User: The target is a MafI family immunity protein from Thermomonosporaceae: MNLFRTHEDYIELRRWESRLAALLESLADRLDIAEREDAAEYLAHGESGLLIEFVADWIGEDERPITDEERAVLLALAGELDEQVRDRVARSLSPPGGAGGL

The starting design is a 94-residue minibinder: MSIEEIIEVFRRNSDRVEVIYVIRRRSGRIYLILLVRKSGEEFLAFIYKSPEMLFIMIRNIRRGKVSKLWAPPDALIRLYFDESSGRLIVEQLN

Predicted starting complex, target first:
């Protein structure tokens, strides 16, 4: 289960986390101070997977501005974790009352 | 436990608790940050609760020591300070 102890898995995880950190820098002016503090804490302490769902919730529920590129990166990062995470992120980013459920 | 009950556990087991941030989403997601003082130490507690889960992460501000809990959303928790590690420990009771 916990197989990212191999060198290749570790490098992939670090690259994934670097992409998430860069996305957070791109989104920074759309997040308030408490959200940025939460994000920094989760990123620093190994909870990046949960953080990606938080970001989708923060941006999506309030319908905050997000570029097509930022949206695509968020969905790609989520999908690299697993399909269920991607689906939850996609639902959070959908307009209220639009897509229904999945 | 409700978010109010969780805050009360922190209050009962700490010298001082300040709610720094709380927000409740229409989805049922709740994000909470507490500043906690216990035994001369200060901690930030990052608490996430949703219909699916409870997550708590507590960092000793000065020492950097962290404790974490992943639990079901209705979990009962206990909290105690471990002087040797400098951690404010959170555990599921049930």
């Amino acid at each position: 289960m916990n197989l990212f102890r191999t060198h290749e898995d570790y490098i992939e995880l670090r690259r994934w986390e670097s992409r998430l950190a860069a996305l957070l820098e791109s989104l920074a002016d759309r997040l308030d101070i408490a959200e940025r503090e939460d994000a920094a804490e989760y990123l620093a302490h190994g909870e990046s997977g949960l953080l990606i769902e938080f970001v989708a919730d923060w941006i999506g529920e309030d319908e905050r501005p997000i570029t097509d590129e930022e949206r695509a990166v968020l969905l790609a990062l989520a999908g690299e974790l697993d399909e269920q995470v991607r689906d939850r992120v996609a639902r959070s980013l959908s307009p209220p009352g639009g897509a229904g459920g999945l | 436990m409700s978010i109010e009950e969780i805050i009360e556990v922190f209050r009962r087991n700490s010298d001082r608790v300040e709610v720094i941030y709380v927000i409740r989403r229409r989805s049922g997601r709740i994000y909470l940050i507490l500043l906690v003082r216990k035994s001369g130490e200060e901690f930030l507690a990052f608490i996430y609760k949703s219909p699916e889960m409870l997550f708590i992460m507590i960092r000793n501000i000065r020492r950097g020591k962290v404790s974490k809990l992943w639990a079901p959303p209705d979990a009962l928790i206990r909290l105690y300070f471990d002087e040797s590690s400098g951690r404010l420990i959170v555990e599921q009771l049930n």

What does the binding site look like?

Model: It is mostly helical. The target presents acidic side chains, including D38, E41, E47, D57, E61 and D62, alongside Y42, H45, L50, F54 and W58, and the binder meets them with its β-strands and a loop. All structures and effects on binding here are computed, not measured.

User: What does R29→E, on the binder's second strand, do?

Model: It is predicted to impair binding severely. R29 forms a salt bridge with target D57, and glutamate would put like charges together, probably explaining why no reliable complex emerges. The starting design remains the incumbent, the best so far.

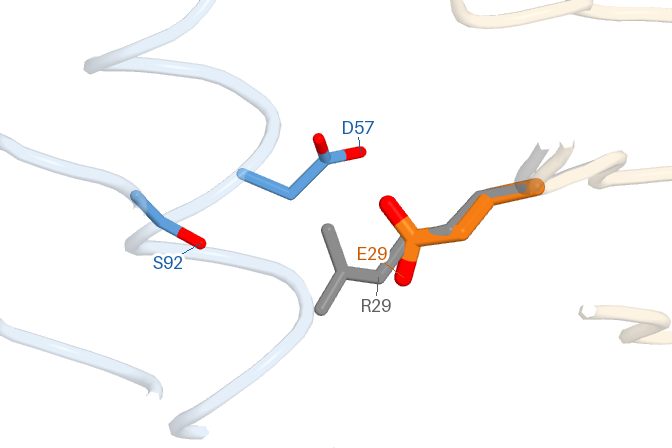
R29→E on the incumbent's pose near target D57 and S92, with the old side chain gray, the new one orange and target residues blue. The close-ups each come from a single predicted structure, whose polar contacts are dashed; the text counts only contacts that most of the models share.

User: And Y48→A/M53→I, on strands 3 and 4?

Model: This candidate is expected to reduce affinity sharply. Binder Y48 rests against target F54, and M53 against target L50. Removing the ring and replacing a flexible chain with a branched one may spoil that hydrophobic fit, but the variant cannot be placed reliably, and neither mutation is isolated.

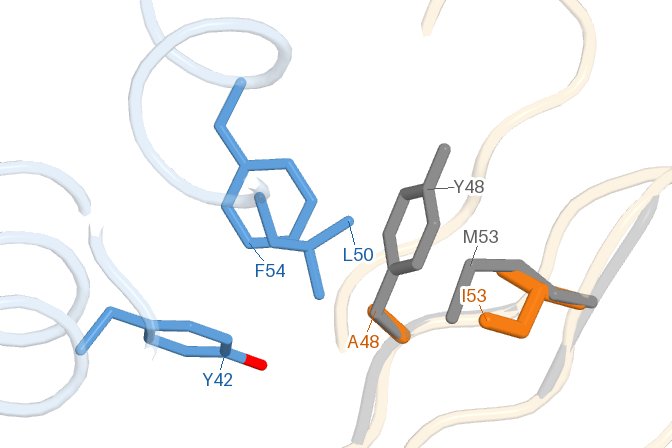
Y48→A/M53→I on the incumbent's pose, with target Y42, L50 and F54.

User: How does R29→V fare?

Model: It is predicted to be strongly deleterious. Valine cannot pair with target D57, and the binding mode becomes uncertain. Since valine is uncharged, losing arginine appears costly even without added repulsion.

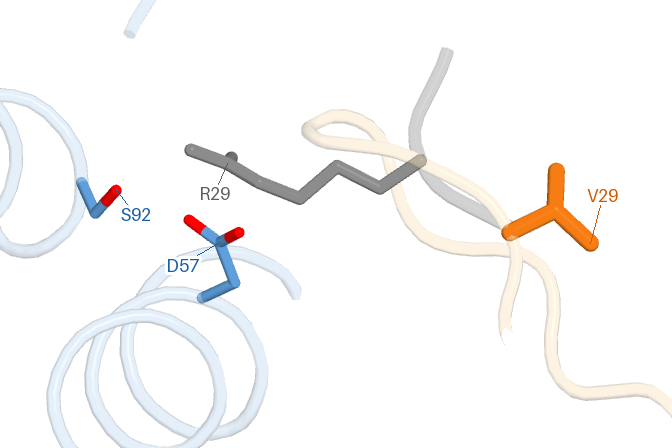
R29→V beside target D57 and S92.

User: What about Y21→F/R25→H, on strand 1?

Model: Together they are predicted to diminish binding greatly. Binder Y21 touches target A34, while R25 forms salt bridges with target D57, E61 and D62 and hydrogen-bonds to the backbone of D57 and W58. Histidine, shorter and mostly neutral, probably cannot sustain that network. With no dependable structure, the lost tyrosine hydroxyl's share is unknown.

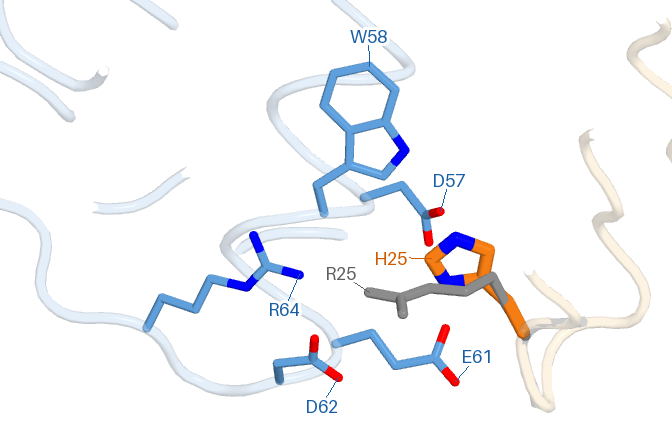
R25→H on the incumbent's pose, among target D57, W58, E61, D62 and R64.

User: And R29→H/V66→Y?

Model: A large reduction in affinity is expected, with no convincing bound arrangement. Histidine probably gives up the salt bridge to target D57. On strand 5, tyrosine might also crowd target H45, where V66 sits, though the effects cannot be separated.

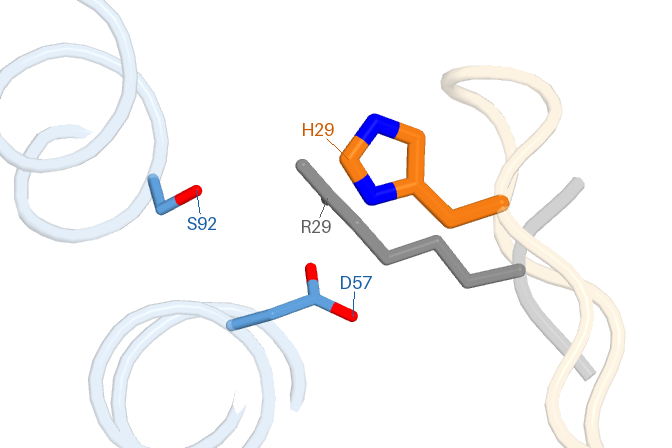
R29→H near target D57 and S92.

User: What happens with R25→A/R26→Y?

Model: The pair is predicted to impair binding heavily. Alanine removes the side chain that engages the target's acidic cluster. Binder R26, in the adjoining loop, lies against target E61 and shares backbone-mediated hydrogen bonds with it. Tyrosine might disturb these, but the candidate's placement is too uncertain to tell.

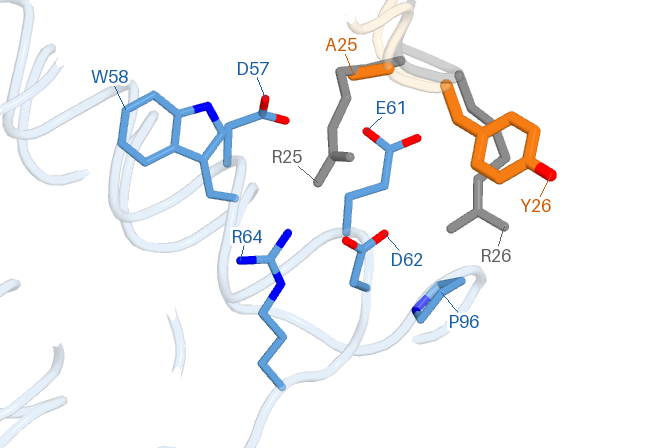
R25→A/R26→Y on the incumbent's pose, with target D57, E61, D62 and P96.

User: And R25→Y alone?

Model: This mutation is predicted to be highly deleterious, leaving no well-defined complex. Tyrosine offers bulk and a hydrogen-bonding group, which apparently cannot replace a positive charge among target D57, E61 and D62.

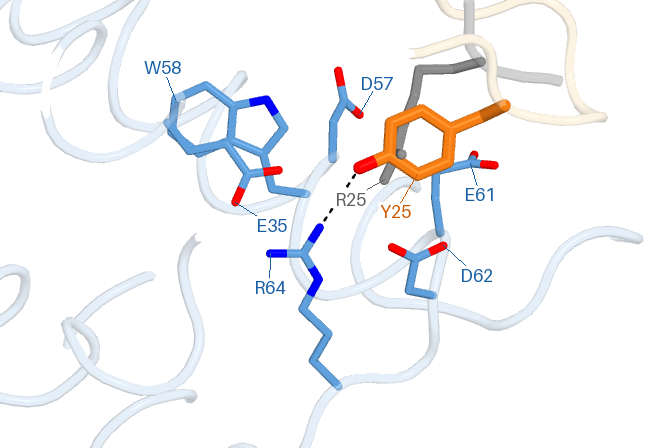
R25→Y with target E35, D57, W58, E61, D62 and R64.

User: How about Y48→R/R59→M?

Model: That is expected to reduce affinity greatly. Arginine puts a charge where binder Y48 meets the nonpolar ring of target F54, and methionine removes strand 4's salt bridge from R59 to target E41. Either could contribute, and no trustworthy geometry is available.

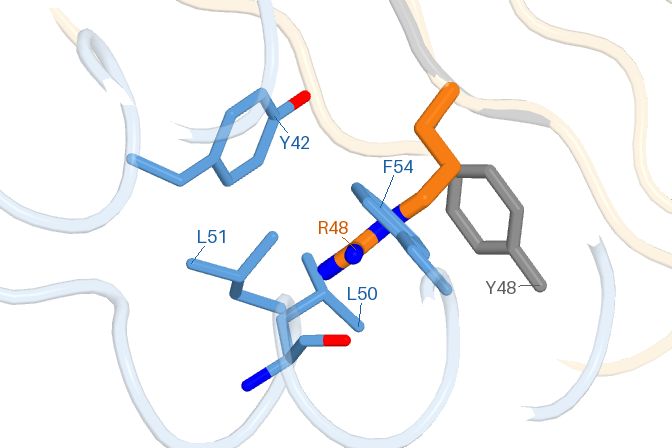
Y48→R on the incumbent's pose, near target Y42, L50, L51 and F54.

User: What does R59→A/K68→Q do?

Model: It is predicted to diminish binding steeply, with the complex unresolved. Binder K68, on strand 5, pairs with target E47 and hydrogen-bonds to the backbone of target H45. Neutralizing it while removing R59's bridge to target E41 plausibly leaves both acids without a countercharge.

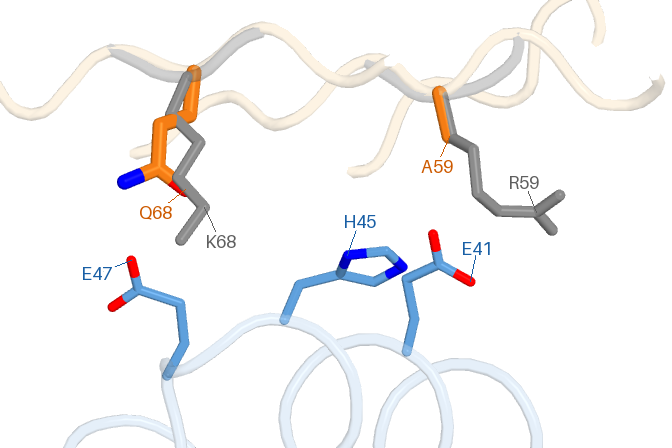
R59→A/K68→Q on the incumbent's pose, with target E41, H45 and E47.

User: And F46→H/R59→K?

Model: This candidate is predicted to be neutral, so it is not kept. On strand 3, F46 lies across target D38, E41 and Y42. Histidine loses the Y42 contact but stays against E41 and hydrogen-bonds to D38, while lysine preserves the salt bridge to E41. The new polar contact may offset the lost packing.

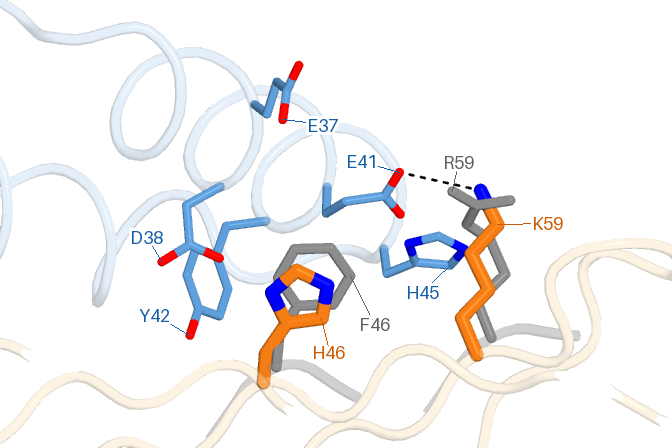
F46→H/R59→K with target E37, D38, E41, Y42 and H45.

User: What about R26→H/L44→H?

Model: These are predicted to impair binding severely, and the binder finds no settled position. Histidine at 26 may disturb the loop's hold on target E61. Binder L44, on strand 3, has no consistent target contact, so the contacts cannot explain any part it plays.

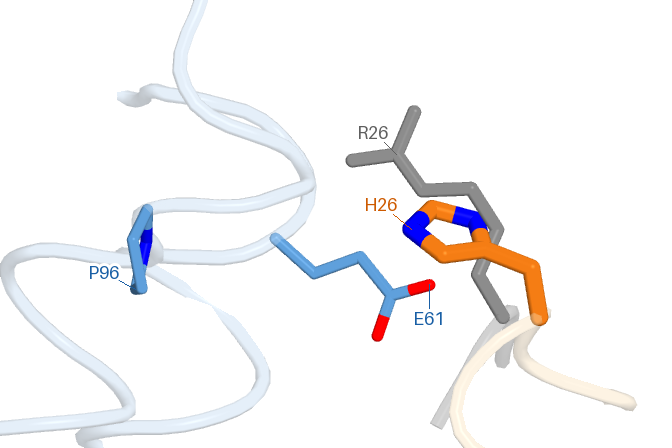
R26→H beside target E61 and P96.

User: And R26→P/R59→E?

Model: The combination is predicted to be strongly deleterious. Proline restricts the backbone and lacks an amide hydrogen, which could upset the loop's hydrogen bonds with target E61. Glutamate at 59 would face target E41 with a like charge. Both explanations are inferences, as no credible complex results.

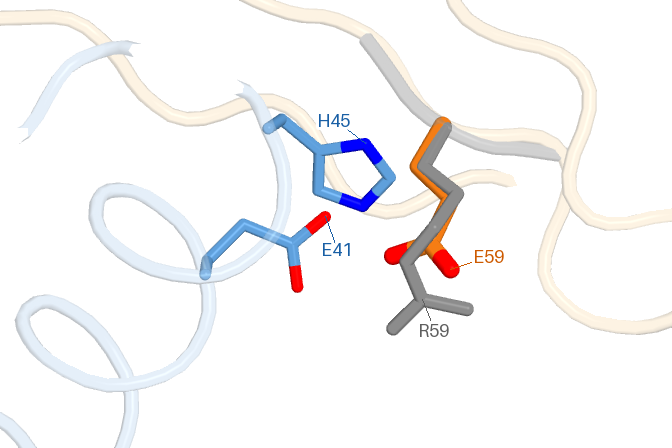
R59→E on the incumbent's pose, near target E41 and H45.

User: How does R25→N compare?

Model: It is expected to reduce affinity sharply, leaving the binding mode unclear. Asparagine can form hydrogen bonds, but it lacks the reach and charge that seem necessary to span target D57, E61 and D62.

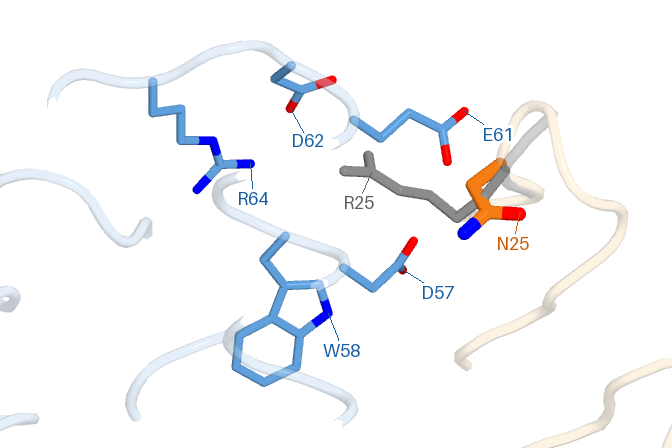
R25→N on the incumbent's pose, among target D57, W58, E61, D62 and R64.

User: What comes of R29→K/M53→L?

Model: Predicted binding is essentially unchanged, and the starting design stays. Lysine keeps the salt bridge to target D57, suggesting that positive charge is what glutamate, valine and histidine lack here. Leucine only grazes target L50, and binder Y31 loses its packing against D57, at no evident net cost.

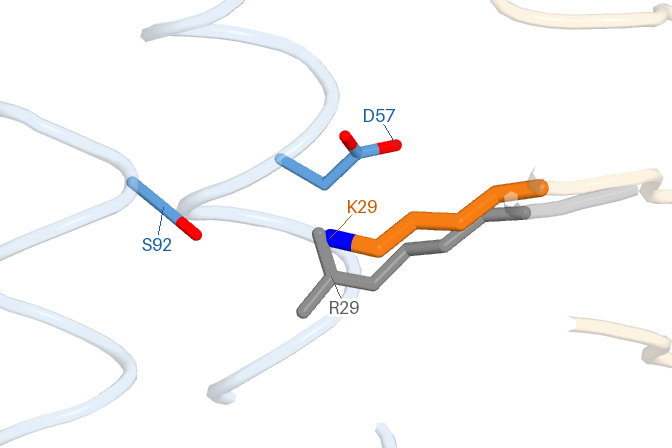
R29→K near target D57 and S92.

User: And W70→H, on strand 5?

Model: It is predicted to boost binding greatly, and this candidate becomes the incumbent. Tryptophan hydrogen-bonds to target E47 and leans on E47 and L50, whereas histidine keeps only the hydrogen bond. Elsewhere, binder Y21 trades its contact with target A34 for a hydrogen bond to D38, and R59 loses packing against target E41 but retains the salt bridge. A smaller ring may let the sheet settle more favorably, though the contacts do not fully explain so large a gain.

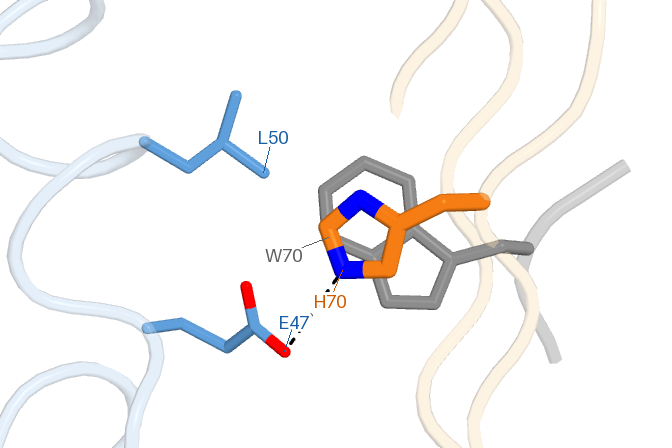
W70→H beside target E47 and L50.

User: What does adding I23→R, on strand 1, do?

Model: It is predicted to diminish binding and is dropped. I23 has no persistent target contact, while arginine forms salt bridges with target D32 and E35 but comes close to target R64. Binder Y21 returns to target A34, losing its D38 hydrogen bond, and R59 regains packing against target E41. Repulsion and that shift may outweigh the new bridges.

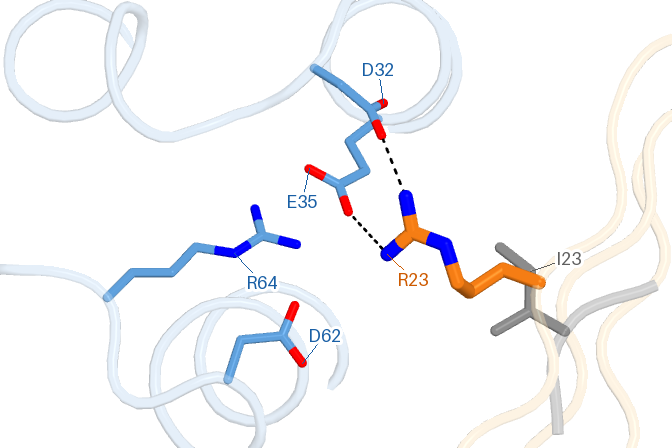
I23→R with target D32, E35, D62 and R64.

User: And Y31→I, on strand 2?

Model: A large loss of affinity is expected, and the complex is no longer well defined. Binder Y31 nestles against target F54, D57 and W58 and hydrogen-bonds to D57. Isoleucine is hydrophobic but has neither ring nor hydroxyl, so it probably suits this aromatic and acidic patch poorly.

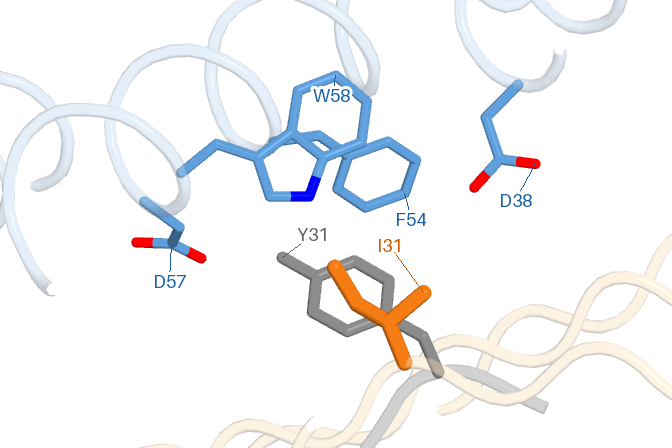
Y31→I with target D38, F54, D57 and W58.

User: How about I33→K/R59→K?

Model: This pair is expected to enhance affinity, and it joins W70→H in the incumbent. On strand 2, I33 only brushes target D38, whereas lysine forms a salt bridge with it. K59 keeps the bridge to target E41 and adds packing there. Binder F46 gains contact with target D38, while R25 loses its bridge to target E61. The new charge pair is a plausible cause, but no candidate isolates either mutation.

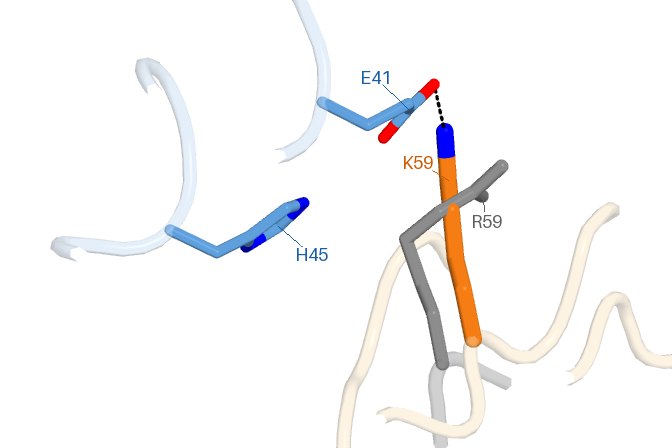
R59→K near target E41 and H45.

User: And F55→Y/H70→Y?

Model: The change is predicted to be neutral, so the incumbent stands. On strand 4, F55 contacts target Y42, E47 and L50, and tyrosine exchanges the Y42 contact for a hydrogen bond to E47. Binder Y70 keeps histidine's hydrogen bond to E47 and also rests against it, while K68 gains packing against target H45. These additions bring no clear net benefit.

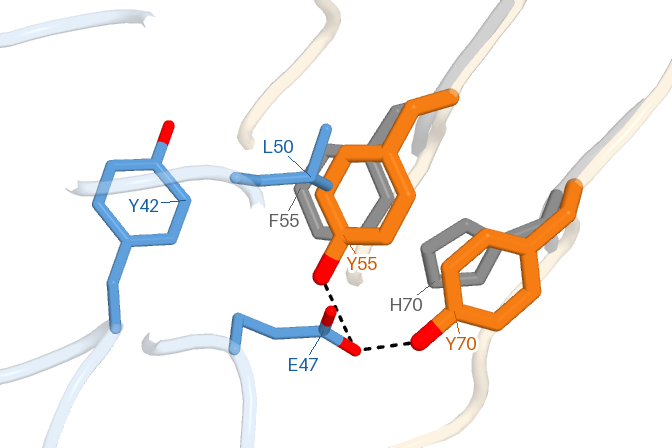
F55→Y/H70→Y with target Y42, E47 and L50.

User: Which design is best overall?

Model: The one carrying I33→K/R59→K/W70→H, which has a confidently modelled interface and is predicted to improve binding greatly over the start: MSIEEIIEVFRRNSDRVEVIYVIRRRSGRIYLKLLVRKSGEEFLAFIYKSPEMLFIMIKNIRRGKVSKLHAPPDALIRLYFDESSGRLIVEQLN

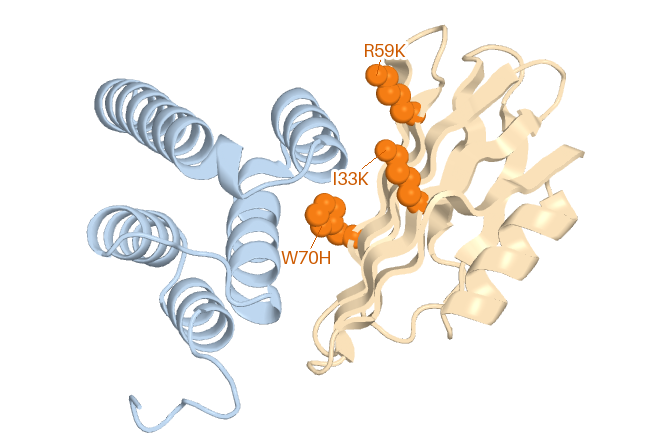
The final complex, with the target pale blue, the binder pale orange and side chains that differ from the start as orange spheres.

User: What does this target want from a binder?

Model: The predictions favor positive side chains placed against particular target acids: binder R25 at D57 and D62, R26 at E61, K33 at D38 and K68 at E47. Arginine or lysine appears to serve at 29, facing target D57, and at 59, facing target E41. The evidence is most direct at 25 and 29, since the others change only in pairs.

They also favor nonpolar packing, with binder Y31 against target F54 and W58, and probably Y48 against F54. Binder F46, M53, F55, M57 and V66 cover the target's Y42, H45 and L50 region, with some latitude at 46, 53 and 55. At 70, histidine is preferred to tryptophan for hydrogen bonding to target E47, and tyrosine is tolerated alongside F55→Y. Binder Y21's hydrogen bond to target D38 also looks worth keeping.

The predictions argue against replacing binder R25, removing the charge at 29, stripping the ring from 31, pointing acids at the target's acids, or adding a positive charge at 23, near target R64.